The target, an ESX-1 secretion-associated protein from Actinomycetes: MSLTLTDQDKSTLRTAAYGAVSLLAAATDSPHRVATQGSIALASATGPIGHVLAAKSGDINLYGKTVAELADQVLPALTASVALLGPDADDFRTTIQVAIEAATQGQDSPVLAEMSRKITAALS

The starting antibody Fv: VH: QVQLQESGGDLVKPGGSLRLSCAASGFTLSSYTMNWVRQAPGKGLEWLSSIWAGDGITNYADSVKGRFTISRDNAKNSLYLQMNSLRAEDTAVYYCARLELLGSITGDDVYWGQGTLVTVSS VL: QSALTQPPSASGSPGQSVTISCTGTSSDVVDMNYVSWYQQHPGKAPKLMIYEVSKRPSGVPDRFSGSKSGNTASLTVSGLQAEDEADYFCSSDIFYVVVVFGGGTKLTVL

A model of the two together, with the target as the first chain:
């Protein structure tokens, strides 16, 4: 990969990725498990974009006092991340999809399924 | 001034039910995520449930899911915990709390009530 | 089982410093930037002493300080006084949804 990412670009990518895990956790009765498994998957990610998401940083900027406000921040951030990465976006999409699968494993909830769909759509 | 005041703690038999209340003053309760946290005698703090600001989405710890229900009444500015199928291990002091610190500049956004004791014993 | 591990006890003499640790996993959901510390005297509600690792709320004396290294947060109480004898809990304030408390550390002032 020859893509050059600024510090702000990396913050945008991390905020979008960990924000997606937060939205999934909000959509379930078992938020501790979802947040833990999703974050482990992001922290274990490999590849050029995976290493950006797994890197220790203090630059995640999540806000919002309601789930709707959090979604209004995160879903556009996912779409912006895809646009920013251009041809390299598939690595980001795959990494997020792996995290969604890890976070939702063993759970079957209509609310969680709908949130997963919204995240997946924002990645398109 | 922000205040949280729990009530409704009592002695109940196993299998019984109890409803805890938390009256909030000094802020609009529905504007903040609110929590129930318990502490068994001589033990640590255990988060039980949250109800989100605005949209009122609820979350539960595995230990109480299916037995406890968090709710709020915005007209009364009050938070509730309905506890069913009580067990001896539910014996604890129950706190309502506003624990939201993200974006806080001063750290003055954390508030706990005084706690209300629930004892589950035959 | 808590995702945050604390020693069950700590002790020090008046005037000394004591450090209490709070360890998560390196793959924990919280990158440890959101750790809070609570002090609790018997029969009282918890009191926030530190938030976001190292920030002090208004009215908390600066002899209470927080730090982190890797996946371990630390609370340091310097200049120990008798009233510092209490239980201390770390908490992860992560992403609005997951609230986790450590098991607590009983601090004894000798």
């Amino acid at each position: 990969m020859s893509l050059t990412l600024t510090d702000q670009d990396k913050s945008t990518l991390r905020t979008a990725a960990y924000g997606a895990v937060s939205l999934l956790a909000a959509a379930t009765d078992s938020p501790h498990r979802v947040a833990t498994q999703g974050s482990i998957a992001l922290a274990s990610a490999t590849g050029p974009i995976g290493h950006v998401l797994a890197a220790k940083s203090g630059d995640i900027n999540l806000y919002g006092k309601t789930v709707a406000e959090l979604a209004d921040q995160v879903l556009p951030a996912l779409t912006a991340s895809v646009a920013l990465l251009g041809p390299d976006a598939d690595d980001f999409r795959t990494t997020i999809q792996v995290a969604i699968e890890a976070a939702t494993q063993g759970q079957d909830s209509p609310v969680l399924a709908e949130m997963s769909r919204k995240i997946t759509a924002a990645l398109s | 001034q922000v205040q949280l005041q729990e009530s409704g703690g009592d002695l109940v038999k196993p299998g019984g039910s109890l409803r805890l209340s938390c009256a909030a003053s000094g802020f609009t309760l529905s504007s903040y995520t609110m929590n129930w946290v318990r502490q068994a005698p001589g033990k640590g703090l255990e988060w039980l449930s949250s109800i989100w600001a605005g949209d009122g989405i609820t979350n539960y710890a595995d230990s109480v899911k299916g037995r406890f229900t968090i709710s709020r009444d915005n007209a009364k500015n009050s938070l509730y915990l309905q506890m069913n199928s009580l067990r001896a291990e539910d014996t604890a002091v129950y706190y309502c709390a506003r624990l939201e610190l993200l974006g806080s500049i001063t750290g003055d956004d954390v508030y706990w009530g005084q706690g209300t004791l629930v004892t589950v014993s035959s | 089982q808590s995702a945050l591990t604390q020693p069950p006890s700590a002790s020090g003499s008046p005037g000394q410093s004591v450090t209490i640790s709070c360890t998560g996993t390196s793959s924990d959901v919280v990158d440890m930037n959101y750790v809070s510390w609570y002090q609790q005297h018997p029969g009282k509600a918890p009191k926030l002493m530190i938030y976001e690792v190292s920030k002090r709320p208004s009215g908390v004396p600066d002899r209470f300080s927080g730090s982190k290294s890797g996946n371990t947060a630390s609370l340091t109480v310097s200049g120990l006084q008798a009233e510092d004898e209490a239980d201390y809990f770390c908490s992860s304030d992560i992403f609005y949804v997951v609230v986790v408390f450590g098991g607590g550390t009983k601090l004894t002032v000798l």

The site combines a helical face of the target, including Ser22, Ala25, Ala26, Pro31, Ala35 and Ser39, with loops around Thr28 to Ser30 and Ser57 to Thr66. Numbering is sequential along each chain, and residues marked heavy or light are the antibody's. All structures and binding effects here are computed, not measured. Each mutant is compared with the parent, the best design so far.

Q: What happens with glutamine in place of heavy Thr33, tyrosine in place of heavy Asp55 and methionine in place of light Val97?

A: Predicted binding is weaker. In the parent, heavy Thr33 grazes target Lys65, heavy Asp55 hydrogen-bonds to the backbone of target Val67, and light Val97 rests on target Ala25, Ala26 and Pro31. All the replacements are larger, so crowding is plausible, but the mutant cannot be placed reliably and no single mutation can be blamed.

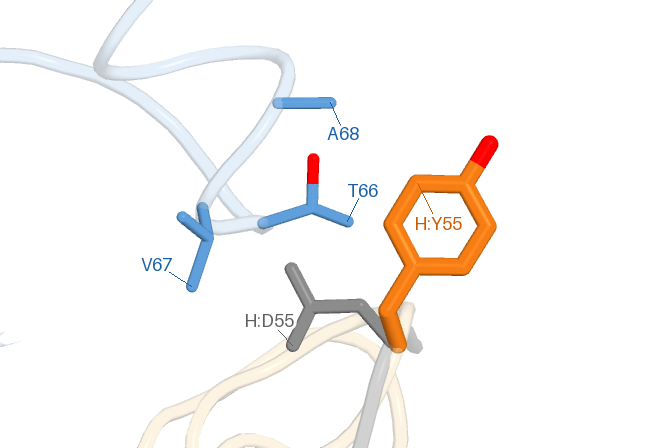
Tyrosine in place of heavy Asp55 near target Thr66, Val67 and Ala68, with the old side chain gray, the new one orange and the target blue. Only one of the repeated predictions is pictured each time, with dashes for its possible hydrogen bonds; the text follows the consensus of the predictions, so the two can differ.

Q: What about tyrosine in place of heavy Asn59, in CDR-H2?

A: This is expected to reduce affinity. The asparagine donates a hydrogen bond to the backbone of target Thr28 and lies against target Pro31. The mutant's pose is uncertain, but a bulky ring would probably struggle to reproduce that close polar fit.

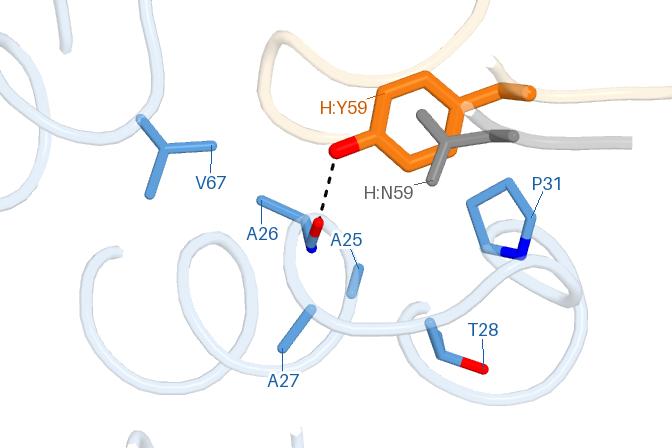
Tyrosine in place of heavy Asn59, with target Ala26, Thr28 and Pro31.

Q: How does arginine in place of light Asp31, in CDR-L1, fare?

A: Predicted binding weakens. The aspartate only brushes target Ser57 and Ile60, and the mutant has no dependable pose. Arginine adds length and reverses the charge, but the contacts do not explain the loss.

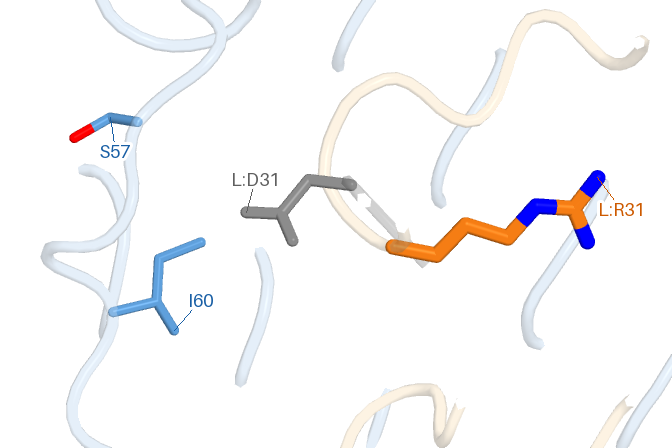
Arginine in place of light Asp31, beside target Ser57 and Ile60.

Q: What does serine in place of light Phe95, in CDR-L3, do?

A: It is expected to enhance affinity greatly, and this mutant becomes the parent. The phenylalanine lies against target Tyr18 and Ser22. The serine nestles against target Ala35 and hydrogen-bonds to its backbone and to target Ser39, while its own backbone bonds to target Ser22.

The wider interface shifts too. Heavy Trp52 picks up target Lys65 and light Ile94 reaches target Ala35, while heavy Asp55 loses its bond to target Val67. The gain may therefore reflect a reseating of the antibody as much as the hydroxyl itself.

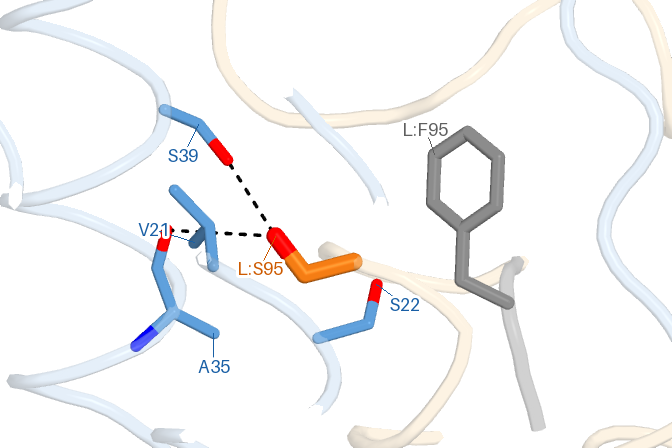
Serine in place of light Phe95, with the old binder overlaid on the new pose, near target Ser22, Ala35 and Ser39.

Q: And tryptophan in place of heavy Ala53, in CDR-H2?

A: Predicted binding is much weaker. The alanine's methyl group sits against target Lys65. No trustworthy pose emerges for the mutant, and a likely reading is that an indole has no room so close to this target loop.

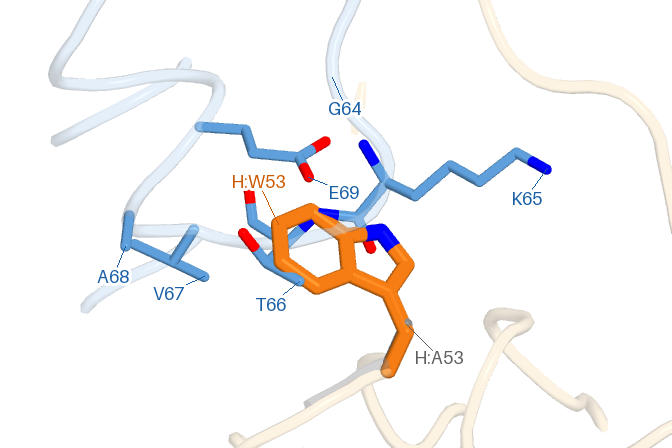
Tryptophan in place of heavy Ala53, overlaid on the parent's pose beside target Gly64 to Glu69.

Q: What comes of lysine in place of light Asp93, in CDR-L3?

A: Predicted binding is stronger, and the mutation is carried forward. Neither residue makes lasting contact with the target, so contacts offer no explanation. The charge reversal might act through the shape of the loop or through longer-range electrostatics.

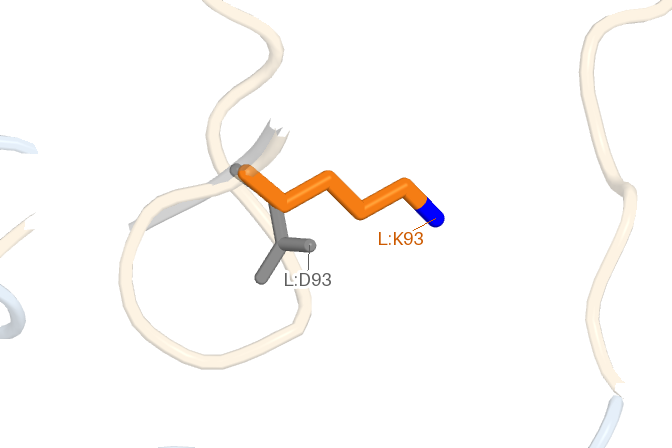
Lysine in place of light Asp93, with no target residue close enough to draw.

Q: What if we now put phenylalanine back in place of light Ser95?

A: Predicted binding is about the same, so the serine stays. The ring gives up the serine's hydrogen bonds to target Ala35 and Ser39 but spreads across target Tyr18, Val21, Ser22, Ala35, Ser39 and Leu42, and the backbone still bonds to target Ser22. Broader packing may offset the lost bonds. With light Lys93 present, serine's earlier advantage is gone, suggesting that it depends on the surrounding sequence.

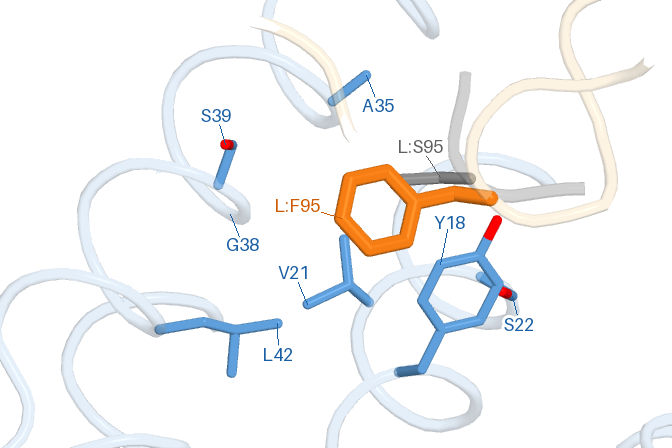
Phenylalanine in place of light Ser95, among target Tyr18, Val21, Ser22, Ala35, Ser39 and Leu42.

Q: How about phenylalanine in place of heavy Leu102, glycine in place of light Tyr96 and alanine in place of light Val97?

A: Together they are expected to reduce affinity sharply. In the parent, heavy Leu102 touches target Tyr63, light Tyr96 covers target Leu62, Tyr63 and Leu70 and bonds to the backbone of target Gly64, and light Val97 meets target Ala25, Ala26 and Pro31. The mutant's placement is unreliable. Trimming the light side chains probably removes much hydrophobic contact, though the mutations' effects cannot be separated.

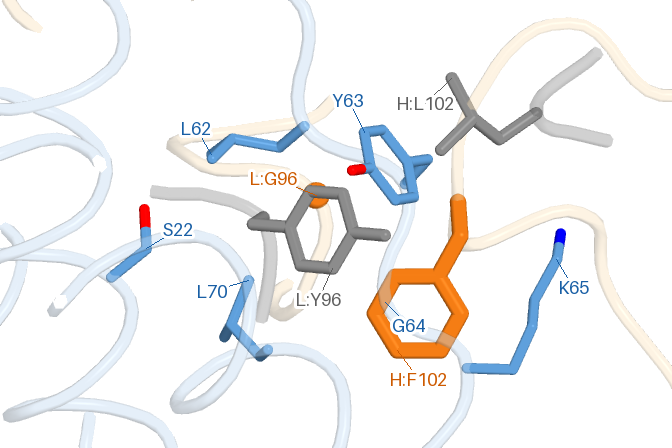
Phenylalanine in place of heavy Leu102 and glycine in place of light Tyr96, overlaid on the parent's pose near target Leu62, Tyr63, Gly64 and Leu70.

Q: What is the effect of isoleucine in place of heavy Leu101, in CDR-H3?

A: Predicted binding is essentially unchanged, and the parent stands. Neither side chain holds a stable contact with the target, which fits the indifference to such a conservative swap.

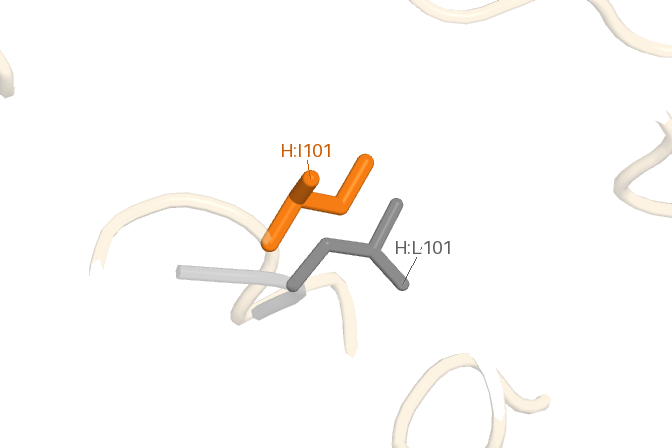
Isoleucine in place of heavy Leu101, with no target residue within drawing range.

Q: What happens with glutamate in place of light Val97, in CDR-L3?

A: Predicted binding is far weaker. The valine fits a nonpolar patch formed by target Ala25, Ala26 and Pro31. The mutant yields no convincing pose, but a carboxylate here would presumably shed its water without finding a charged partner.

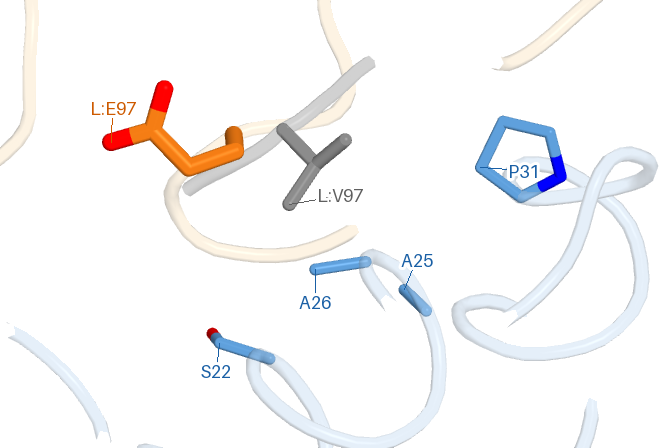
Glutamate in place of light Val97, facing target Ala25, Ala26 and Pro31.

Q: What about alanine in place of heavy Thr58, aspartate in place of heavy Asn59 and phenylalanine in place of heavy Leu102?

A: The combination is expected to reduce affinity substantially. Heavy position 58 skims target Thr28 and Asp29 either way, and the phenylalanine leans on target Leu62 where the leucine met target Tyr63. The aspartate keeps its contact with target Pro31 but loses the asparagine's hydrogen bonds to the backbone of target Ala26 and Thr28. Unlike an amide, a carboxylate cannot donate to backbone carbonyls, which makes it a plausible but unproven culprit.

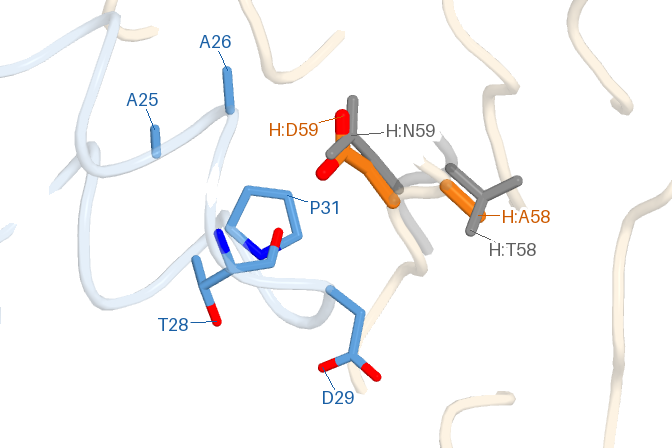
Aspartate in place of heavy Asn59 and alanine in place of heavy Thr58, near target Ala26, Thr28, Asp29 and Pro31.

Q: How does leucine in place of light Ser95 compare?

A: Predicted binding holds about level, and the serine is retained. Leucine trades the side-chain hydrogen bonds for packing against target Tyr18, Val21, Ser22, Ala35 and Ser39. The backbone bond to target Ser22 persists, as it does with phenylalanine in this background, so the position seems to accept either polar or hydrophobic contact.

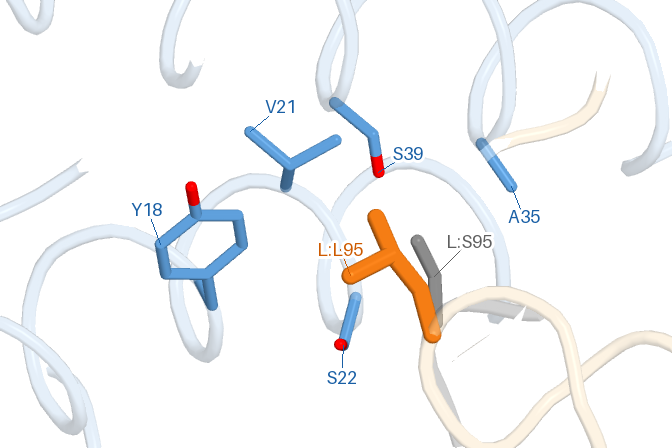
Leucine in place of light Ser95, with target Tyr18, Val21, Ser22, Ala35 and Ser39.

Q: What does aspartate in place of heavy Leu102, in CDR-H3, do?

A: It is expected to reduce affinity. The leucine presses on target Tyr63, whereas the aspartate makes only glancing contact with target Leu62, Tyr63 and Gly64. A short, charged side chain is probably a poor match for this largely hydrophobic stretch.

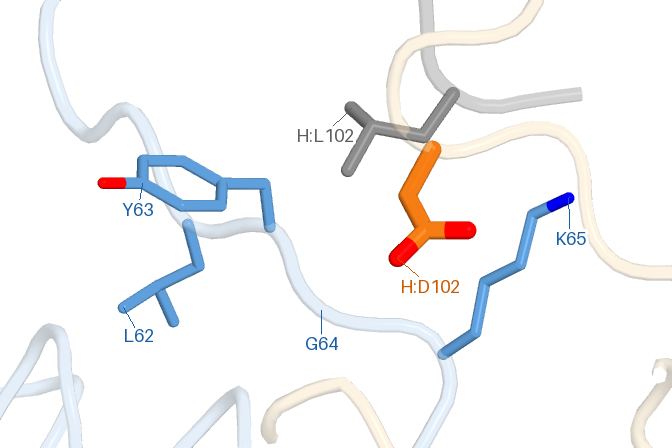
Aspartate in place of heavy Leu102, beside target Leu62, Tyr63 and Gly64.

Q: And isoleucine in place of heavy Trp52, in CDR-H2?

A: Predicted binding is much weaker. The tryptophan spans target Ala26, Lys65, Thr66 and Val67, of which isoleucine reaches only Thr66. Despite some new contacts elsewhere, heavy Asn59 loses its bond to target Ala26, and heavy Asp62 its bond to target Ser30. The broad indole appears to support its neighbours as well as filling space.

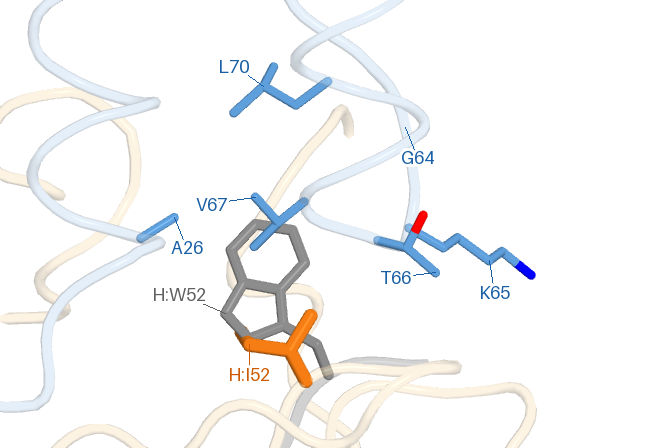
Isoleucine in place of heavy Trp52, with target Ala26, Lys65, Thr66 and Val67.

Q: What comes of tyrosine in place of heavy Trp52?

A: This too is expected to reduce affinity greatly. Tyrosine keeps the contacts with target Ala26, Thr66 and Val67 but misses target Lys65, and heavy Asn59 again loses its bond to target Ala26. Being aromatic is apparently not enough, and the indole's size and shape seem to matter.

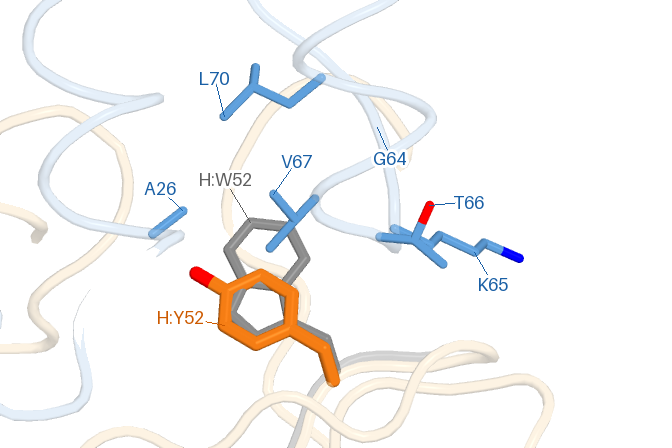
Tyrosine in place of heavy Trp52, with target Ala26, Lys65, Thr66 and Val67.

Q: How does threonine in place of light Ser27, in CDR-L1, fare?

A: Predicted binding is about the same, so the parent is kept. The serine hydrogen-bonds to target Lys56, which the threonine hardly reaches, while light Asp28 gains contact with target Ile40. Either the lost bonding is worth little or the new packing compensates.

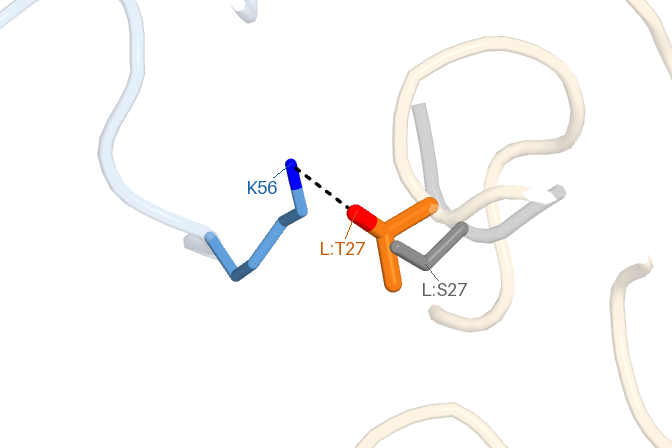
Threonine in place of light Ser27, next to target Lys56.

Q: What happens with valine in place of heavy Thr33, threonine in place of light Ser27 and proline in place of light Val29?

A: Predicted binding is stronger, and all three mutations are kept. Heavy Val33 settles against target Lys65, which the threonine only grazed, and heavy Tyr32 joins it. Light Pro29 lies across target Thr36, Ser39 and Ile40, where the valine met only Ile40. Light Thr27 lets go of target Lys56, and light Asp28 swaps contact with target Ala43 for a hydrogen bond to target His32.

Since light Thr27 is neutral alone, the added packing from the valine, the proline or both is the likelier source of the gain, though neither is tested separately.

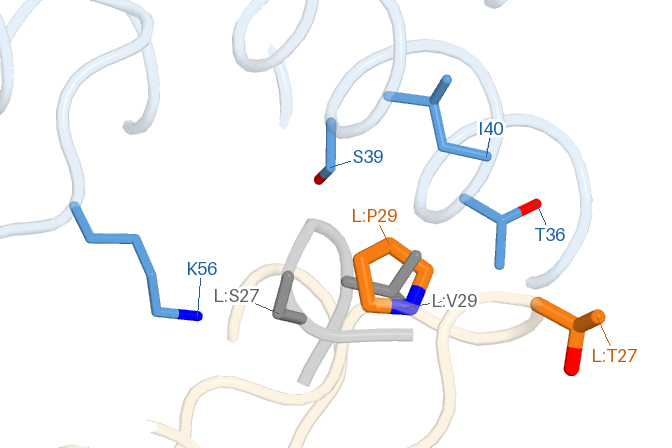
Proline in place of light Val29 and threonine in place of light Ser27, near target Thr36, Ser39, Ile40 and Lys56.

This last mutant is the best overall, with a confidently modelled interface and far stronger predicted binding than the start. It carries heavy Val33 and light Thr27, Pro29, Lys93 and Ser95.

The final design: VH: QVQLQESGGDLVKPGGSLRLSCAASGFTLSSYVMNWVRQAPGKGLEWLSSIWAGDGITNYADSVKGRFTISRDNAKNSLYLQMNSLRAEDTAVYYCARLELLGSITGDDVYWGQGTLVTVSS VL: QSALTQPPSASGSPGQSVTISCTGTSTDPVDMNYVSWYQQHPGKAPKLMIYEVSKRPSGVPDRFSGSKSGNTASLTVSGLQAEDEADYFCSSKISYVVVVFGGGTKLTVL

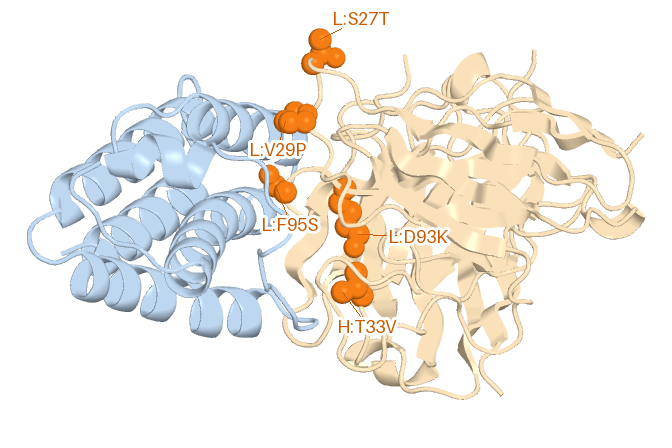
The final complex, with the target pale blue, the antibody pale orange and the side chains that differ from the start as orange spheres.

So what does this target want? The predictions favor tryptophan at heavy 52, spanning target Ala26 and Lys65 to Val67, with a small residue at heavy 53. They favor asparagine at heavy 59 to bond with the target backbone at Ala26 and Thr28, valine at light 97 on the alanine and proline patch, and leucine at heavy 102 against the loop around target Tyr63. Tyrosine at light 96 also looks worth keeping, though it is only changed alongside other residues.

Lysine is preferred to aspartate at light 93, and with it present, light 95 accepts serine, leucine or phenylalanine. Valine at heavy 33 and proline at light 29 are favored as part of a group. The predictions argue against shrinking heavy 52, adding bulky rings at heavy 53 or 59, putting arginine at light 31, and placing acidic side chains at light 97 or heavy 102.